# Design review: a minibinder against a MarR family regulator

The starting design was a 75-residue, three-helix minibinder set against a DNA-binding MarR family transcriptional regulator from Actinomycetes.

Starting design: SWAERVAGKLEEAARAWRLARRLIREKTGGGEPISDEIKRAYAAAARRYREFVFDARVLLPDDPKTSLSEILRQF

Target: MTADPDSNIVQALVNLTEALDSVNTMIRRQAEERMDQPLVPIVEVAILGYLLRHPGANLRTIISGTGLPIATVPGALRSLESRDLISNADTKTRSANSGYRATQKGIDLRAEARAHSAKQMRYALASISVGVRDDLESVTDGINALAIALGWQDIDPSYQTDPASES

Folding the sequences together gives this model.
Amino acid sequence: MTADPDSNIVQALVNLTEALDSVNTMIRRQAEERMDQPLVPIVEVAILGYLLRHPGANLRTIISGTGLPIATVPGALRSLESRDLISNADTKTRSANSGYRATQKGIDLRAEARAHSAKQMRYALASISVGVRDDLESVTDGINALAIALGWQDIDPSYQTDPASES
Amino acid sequence: SWAERVAGKLEEAARAWRLARRLIREKTGGGEPISDEIKRAYAAAARRYREFVFDARVLLPDDPKTSLSEILRQF
């Protein structure tokens, strides 16, 4: 089993997945773990940024404009509202089409969260060698190119989305 | 430090990707079919990478249209 060529390929892909999952966990924990004042989760930072640029956006516009999963945005909006980080129209009269705006408190908290997390992320990315950066950059292009070459494009339609167009 | 731990895991990811890519190319160059297990593992890795790219864009400068390669070149 362990000497099977297919097993070696699967193990390398599992190792890639586990390493990336560890990174994602560390990033998200840092964004949430301020001891003296809670910051906002990354999803809420993304929504605040969108509303700063597009005040008055409704739920549908926020989902399409941020690229966040449909299922996550309503809960994130409720969380932001409960902390007065965004404002909304009366839900009785404007439920699905309510316009949202970031409050000044929301704008300030987003800026604080980004400054803290961005500094640490820049240090992490700056300590990676050029060869490692090149390999990581090739993952998106390599995943798409290899799937096309192998004719199994329908494994994950999200391969077709350019990451640069998101959030 | 946190930054060193993250960098170390990104180095692990790069090594794993380079190995996976080489082994897959050797298998397909020999005319062998790719199993569904390999395809599923590939899709899982791609999903985790997309999540990393999203988080990096949220945290880095206000240019959400910058590709990951542009973001990485800034450092």

Binder helix 1 lay along the target's N-terminal helix and the helices spanning roughly Gln120 to Leu150. Binder helix 2 shared those surfaces and reached target Ile42 and Arg114, while helix 3 met target Glu137. Every structure here was modeled, and every binding outcome is a prediction drawn from those models, not a measurement.

All mutations were in the binder, and each mutant was built on the running best, initially the starting design.

## 1. Lys9Glu/Asp55Val

Lys9 in helix 1 rested against target Ser22 and Met26. Asp55 in helix 2 touched target Ile27 and Ile42 and formed a salt bridge with Arg28. With both mutations, the predicted complex stayed about as stable as before.

Glu9 kept the old contacts and added target Val23, while Val55 retained only Ile27. Neither original charge seemed essential, although the two effects could have offset each other.

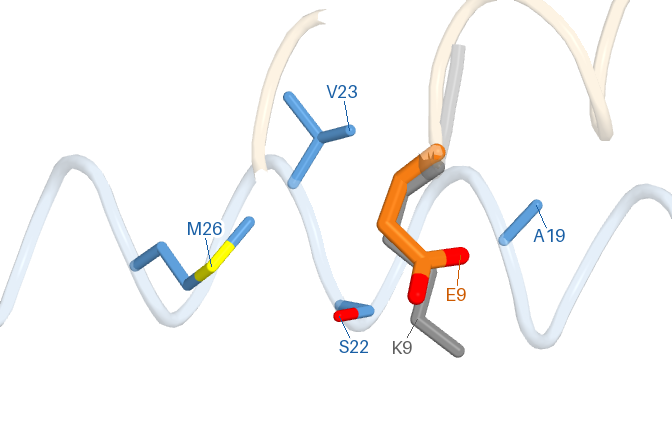
Lys9Glu, with the old side chain in gray, the new one in orange, and target Ala19, Ser22, Val23 and Met26 in blue. Here and below, any dashes link polar atoms that lie close in one sampled model; the text goes by what most predictions agree on, which may be fewer bonds.

## 2. Ala20Phe

Ala20 in helix 1 faced target Ala12 and Leu13. Relative to the running best, Ala20Phe made the modeled interaction neither stronger nor weaker.

The ring touched target Ile9, Leu13 and Leu146, but binder Ile24 lost Leu146 and binder Trp17 lost target Leu16. The extra bulk apparently just redistributed the packing.

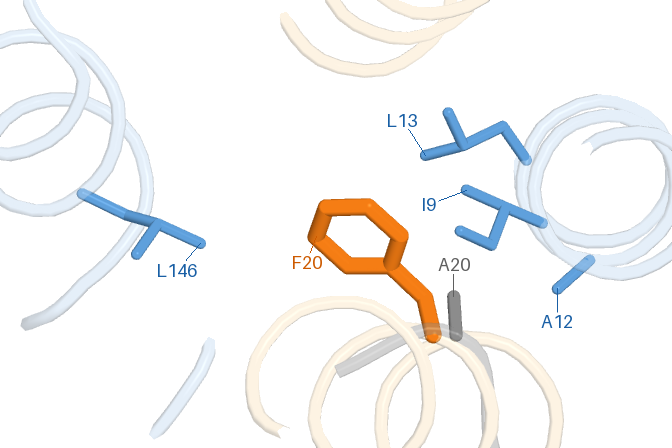
Ala20Phe beside target Ile9, Ala12, Leu13 and Leu146.

## 3. Arg21Lys

Arg21 in helix 1 hydrogen-bonded to target Ser138. With lysine in its place, the complex was expected to be about as stable as before.

The shorter lysine only grazed that serine, suggesting that the hydrogen bond contributed little.

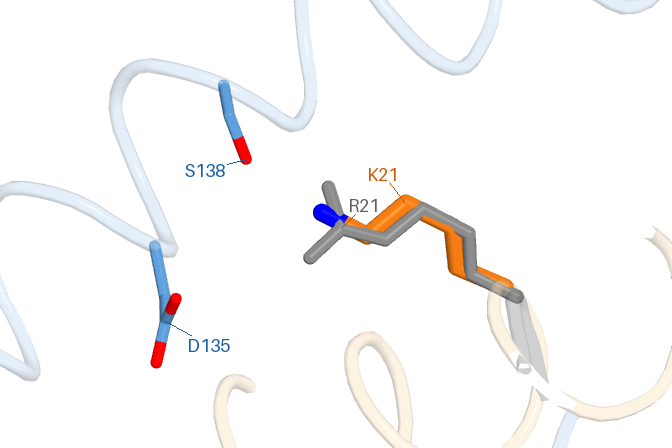
Arg21Lys near target Asp135 and Ser138.

## 4. Arg21Lys/Phe52His

This mutant changed Arg21, the partner of target Ser138, along with Phe52 in helix 2, which lay against target Val23 and Ile27 and made a backbone hydrogen bond to Asn24. In the model, the pair appeared to leave the binder worse at binding the target.

The pose shifted: His52 merely brushed target Ile42, and binder Ala3 left target Tyr123 and Ala124. Since Arg21Lys alone had been neutral, the likely cause was replacing a hydrophobic ring with a smaller, more polar one.

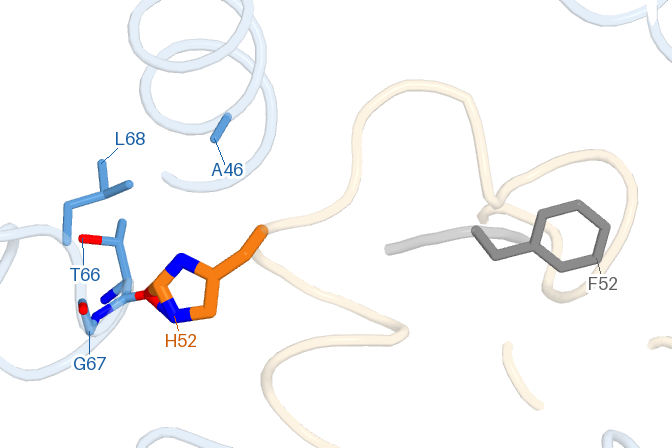
Phe52His, with the old binder laid onto the new pose, near target Ala46, Thr66, Gly67 and Leu68.

## 5. Ala45Gln/Glu51Pro

In helix 2, Ala45 sat against target Leu16 with a backbone hydrogen bond to Thr17, and Glu51 lightly touched target Asn24. Owing to these mutations, the predicted complex weakened.

The binder shifted, leaving Gln45 without a lasting contact and Pro51 skimming target Ile42 and Leu68. Glutamine may have been too large, and proline may have distorted the helix, but neither was tested alone.

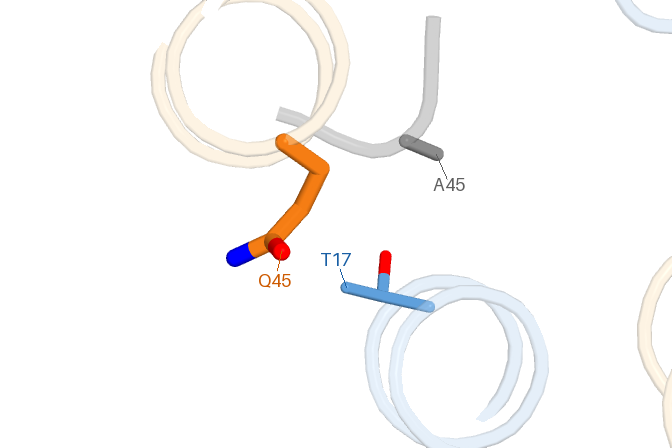
Ala45Gln near target Thr17, with the old binder laid onto the new pose.

## 6. Tyr42Leu/Leu60Val

Tyr42 in helix 2 nestled among target Leu13, Ile143, Leu146 and Trp152, hydrogen-bonding to the backbone of Gly142 and Ile143. Binder Leu60 touched target Met121 and made a backbone hydrogen bond to Arg114. Against the running best, the computed interaction was essentially unchanged.

Leu42 kept target Leu13, Ile143 and Trp152, and Val60 kept only the backbone bond. Binder Arg50 gained a hydrogen bond to the backbone of target Pro157. The tyrosine's bonds seemed dispensable or replaceable.

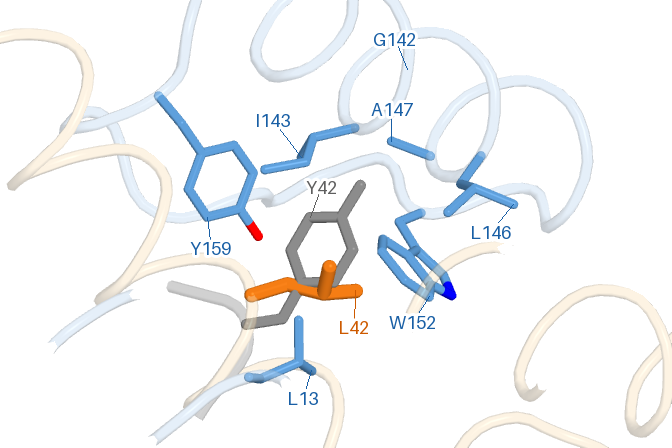
Tyr42Leu among target Leu13, Gly142, Ile143, Leu146 and Trp152.

## 7. Ala16Arg/Ala41Glu

Ala16 in helix 1 touched target Asn15 and Leu16, and Ala41 in helix 2 touched target Leu13. Once the binder acquired both mutations, its complex was predicted to be about as stable as before.

Both positions kept their partners, and Glu41 added target Val14, while some hydrophobic contacts lapsed elsewhere. Neither new charge formed a salt bridge with the target, perhaps explaining the lack of gain.

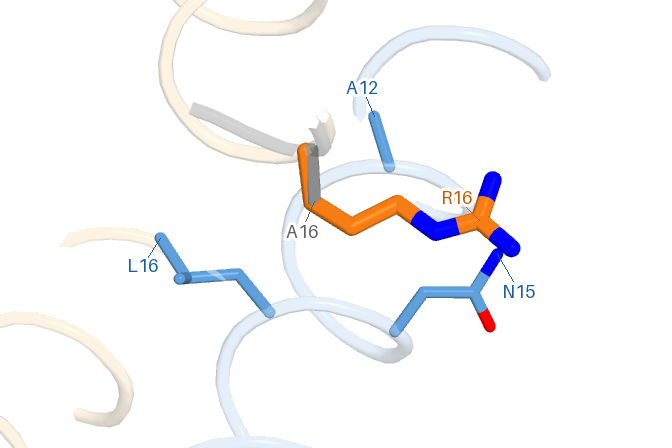
Ala16Arg beside target Ala12, Asn15 and Leu16.

## 8. Lys65Ala

Lys65, in the loop after helix 2, had no persistent contact with the target. In the model, Lys65Ala appeared to leave binding no better or worse.

Alanine found no partner either, consistent with a position contributing little to this interface.

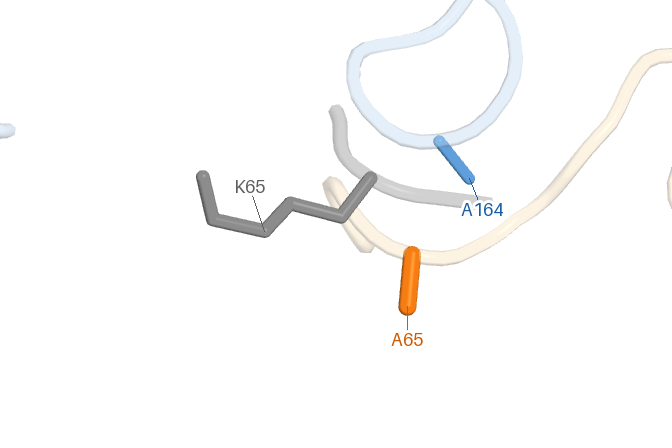
Lys65Ala with target Ala164.

## 9. Ala13Gly/Ser69Asp

Ala13 in helix 1 leaned on target Leu20, and Ser69 in helix 3 on target Glu137. With these mutations, the modeled complex weakened.

Gly13 made only glancing contact with target Leu16 and Ala19, and Asp69 disengaged. Glycine removes a methyl group and favors helices less, while aspartate could have been repelled by target Glu137. Either might account for the loss.

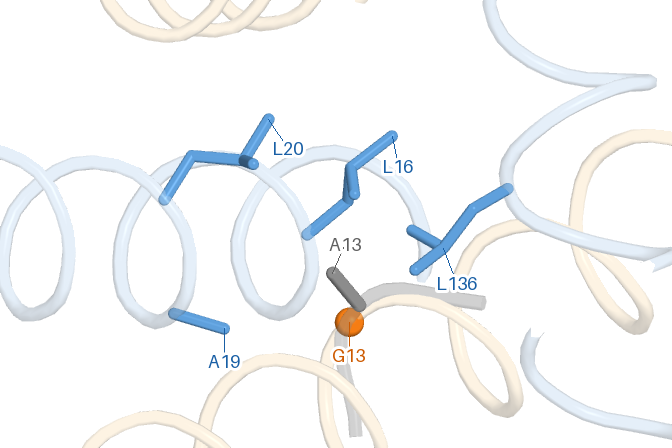
Ala13Gly among target Leu16, Ala19, Leu20 and Leu136.

## 10. Ser69Val

Here Ser69, the neighbor of target Glu137, was changed alone. Relative to the running best, valine made the predicted interaction neither stronger nor weaker.

Val69 scarcely reached the glutamate, so losing that contact was probably not enough to explain the previous mutant's result.

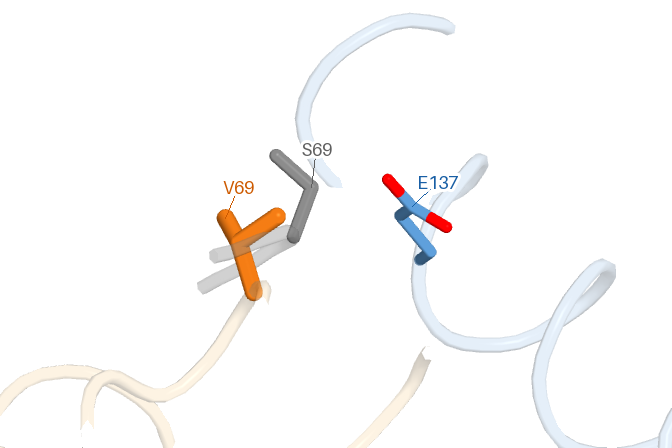
Ser69Val beside target Glu137.

## 11. Lys39Arg

Lys39 in helix 2 lay against target Trp152. With arginine there, the complex was expected to remain about as stable.

Arg39 kept that contact and added a salt bridge to target Asp154. Binder Ala14, Ile24 and Ile34 lost hydrophobic contacts, which may have canceled any benefit.

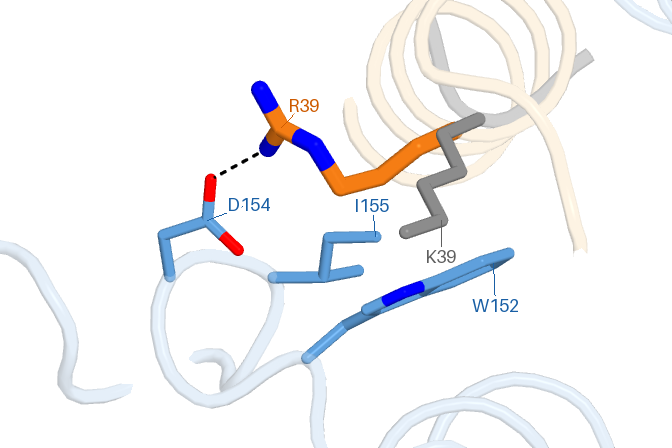
Lys39Arg near target Trp152, Asp154 and Ile155.

## 12. Asp55His

The running best was still the starting design, whose Asp55 touched target Ile27 and Ile42 and paired with Arg28. In the model, Asp55His appeared to leave the binder better at binding the target, and this mutant became the running best.

His55 kept both isoleucines and added target Asn24, while binder Glu51 took over the salt bridge to target Arg28. The ring plausibly suited this partly hydrophobic, partly polar patch. Simply removing the charge seemed insufficient, since valine, tried alongside Lys9Glu, had covered less of the patch and brought no gain.

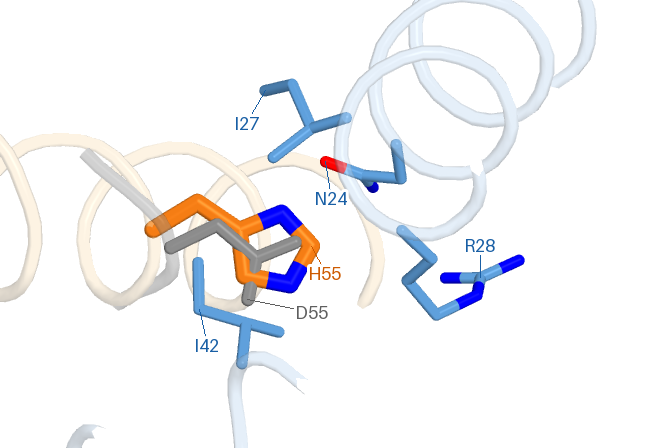
Asp55His among target Asn24, Ile27, Arg28 and Ile42.

## 13. Arg5Ser/Tyr42Ala

In the His55 design, Arg5 in helix 1 just brushed target Met26. Binder Tyr42 contacted target Leu13, Ile143, Leu146 and Trp152 and hydrogen-bonded to the Ile143 backbone. Owing to the two mutations, the predicted complex strengthened, and both were carried forward with His55.

Ser5 remained peripheral, and Ala42 touched only target Trp152. Binder Arg50, however, gained hydrogen bonds to the backbone of target Asp156 and Ser158. Removing the ring may have let that target loop settle against helix 2. Leu42 had accompanied a more limited contact with the same loop, without a net gain. Still, neither mutation was isolated, so the credit belonged to the pair.

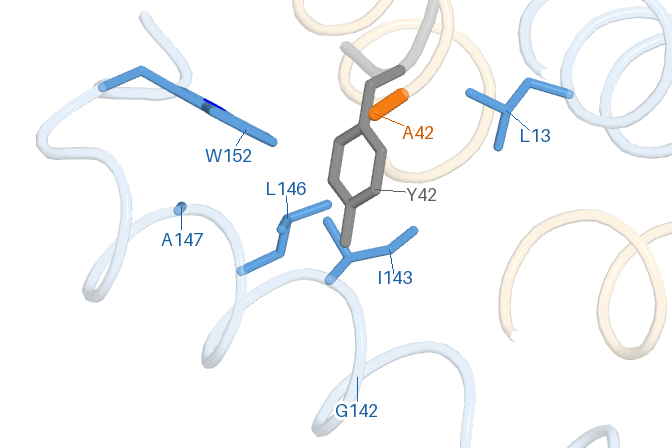
Tyr42Ala with target Leu13, Gly142, Ile143, Leu146 and Trp152.

## 14. Lys9Arg/Glu37Gln

Lys9 now lay across target Ser22, Val23 and Met26, and Glu37 in helix 2 touched target Val10. Compared with the running best, this pair made the computed interaction weaker and was not kept.

Arg9 lost target Met26, while Gln37 held its contact. Farther away, binder Arg47 lost its salt bridge to target Asp156, and binder Arg50 its bond to that residue's backbone. Those losses may have mattered, but the local contacts did not explain them.

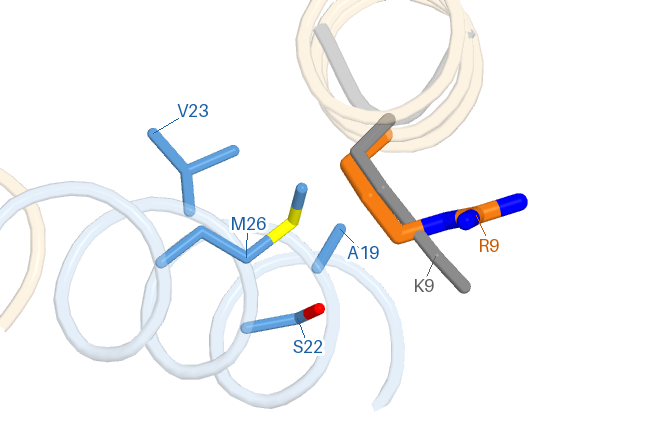
Lys9Arg beside target Ala19, Ser22, Val23 and Met26.

## 15. Leu72Met

Leu72 in helix 3 fitted against target Leu125, Arg133 and Glu137. With methionine there, the complex was predicted to be less stable, so leucine stayed.

Met72 lost target Leu125, and binder Arg47 and Arg50 again lost contacts with target Asp156. Branched leucine probably filled its site better than the more flexible methionine.

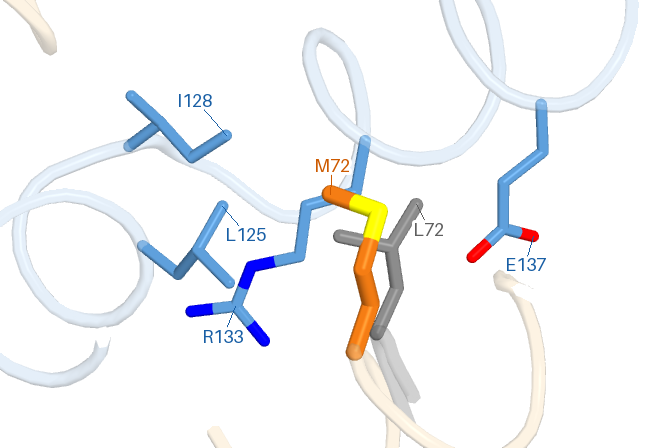
Leu72Met among target Leu125, Ile128, Arg133 and Glu137.

## The best design and what the target wants

The best design carried Arg5Ser/Tyr42Ala/Asp55His. It was predicted to bind far better than the start, with a confidently modeled interface.

Final design: SWAESVAGKLEEAARAWRLARRLIREKTGGGEPISDEIKRAAAAAARRYREFVFHARVLLPDDPKTSLSEILRQF

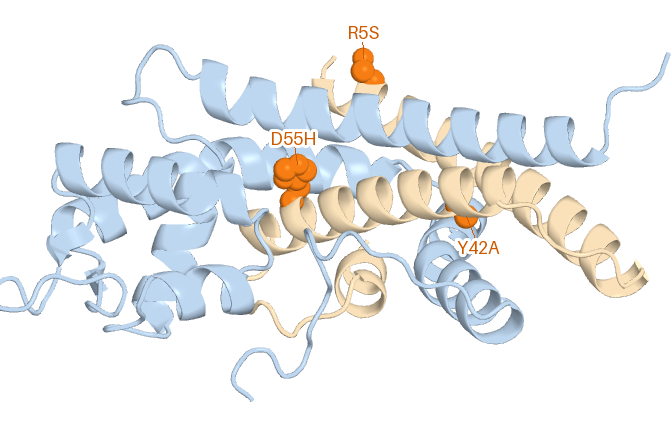
The final complex, with the target in pale blue, the binder in pale orange and the side chains that differ from the start as orange spheres.

The predictions favored a broad hydrophobic interface. In the model, binder Trp2, Leu10 and Trp17 carried it in helix 1, and Tyr49, Phe54 and Val58 in helix 2, though none of these was mutated. The mutants supported a hydrophobic ring at binder position 52, histidine at 55 and leucine at 72. Paired mutations suggested, less firmly, alanine at 13 and 45, and alanine at 42 together with serine at 5. The polar links from binder Arg47 and Arg50 to the loop around target Asp156, and from binder Glu51 to target Arg28, also looked worth preserving.

The predictions disfavored histidine at 52, methionine at 72, Lys9Arg/Glu37Gln, and the pairs that put glycine or proline into an interface helix. Extra bulk at 20 and a new salt bridge at 39 brought no predicted gain, as each came with packing lost elsewhere.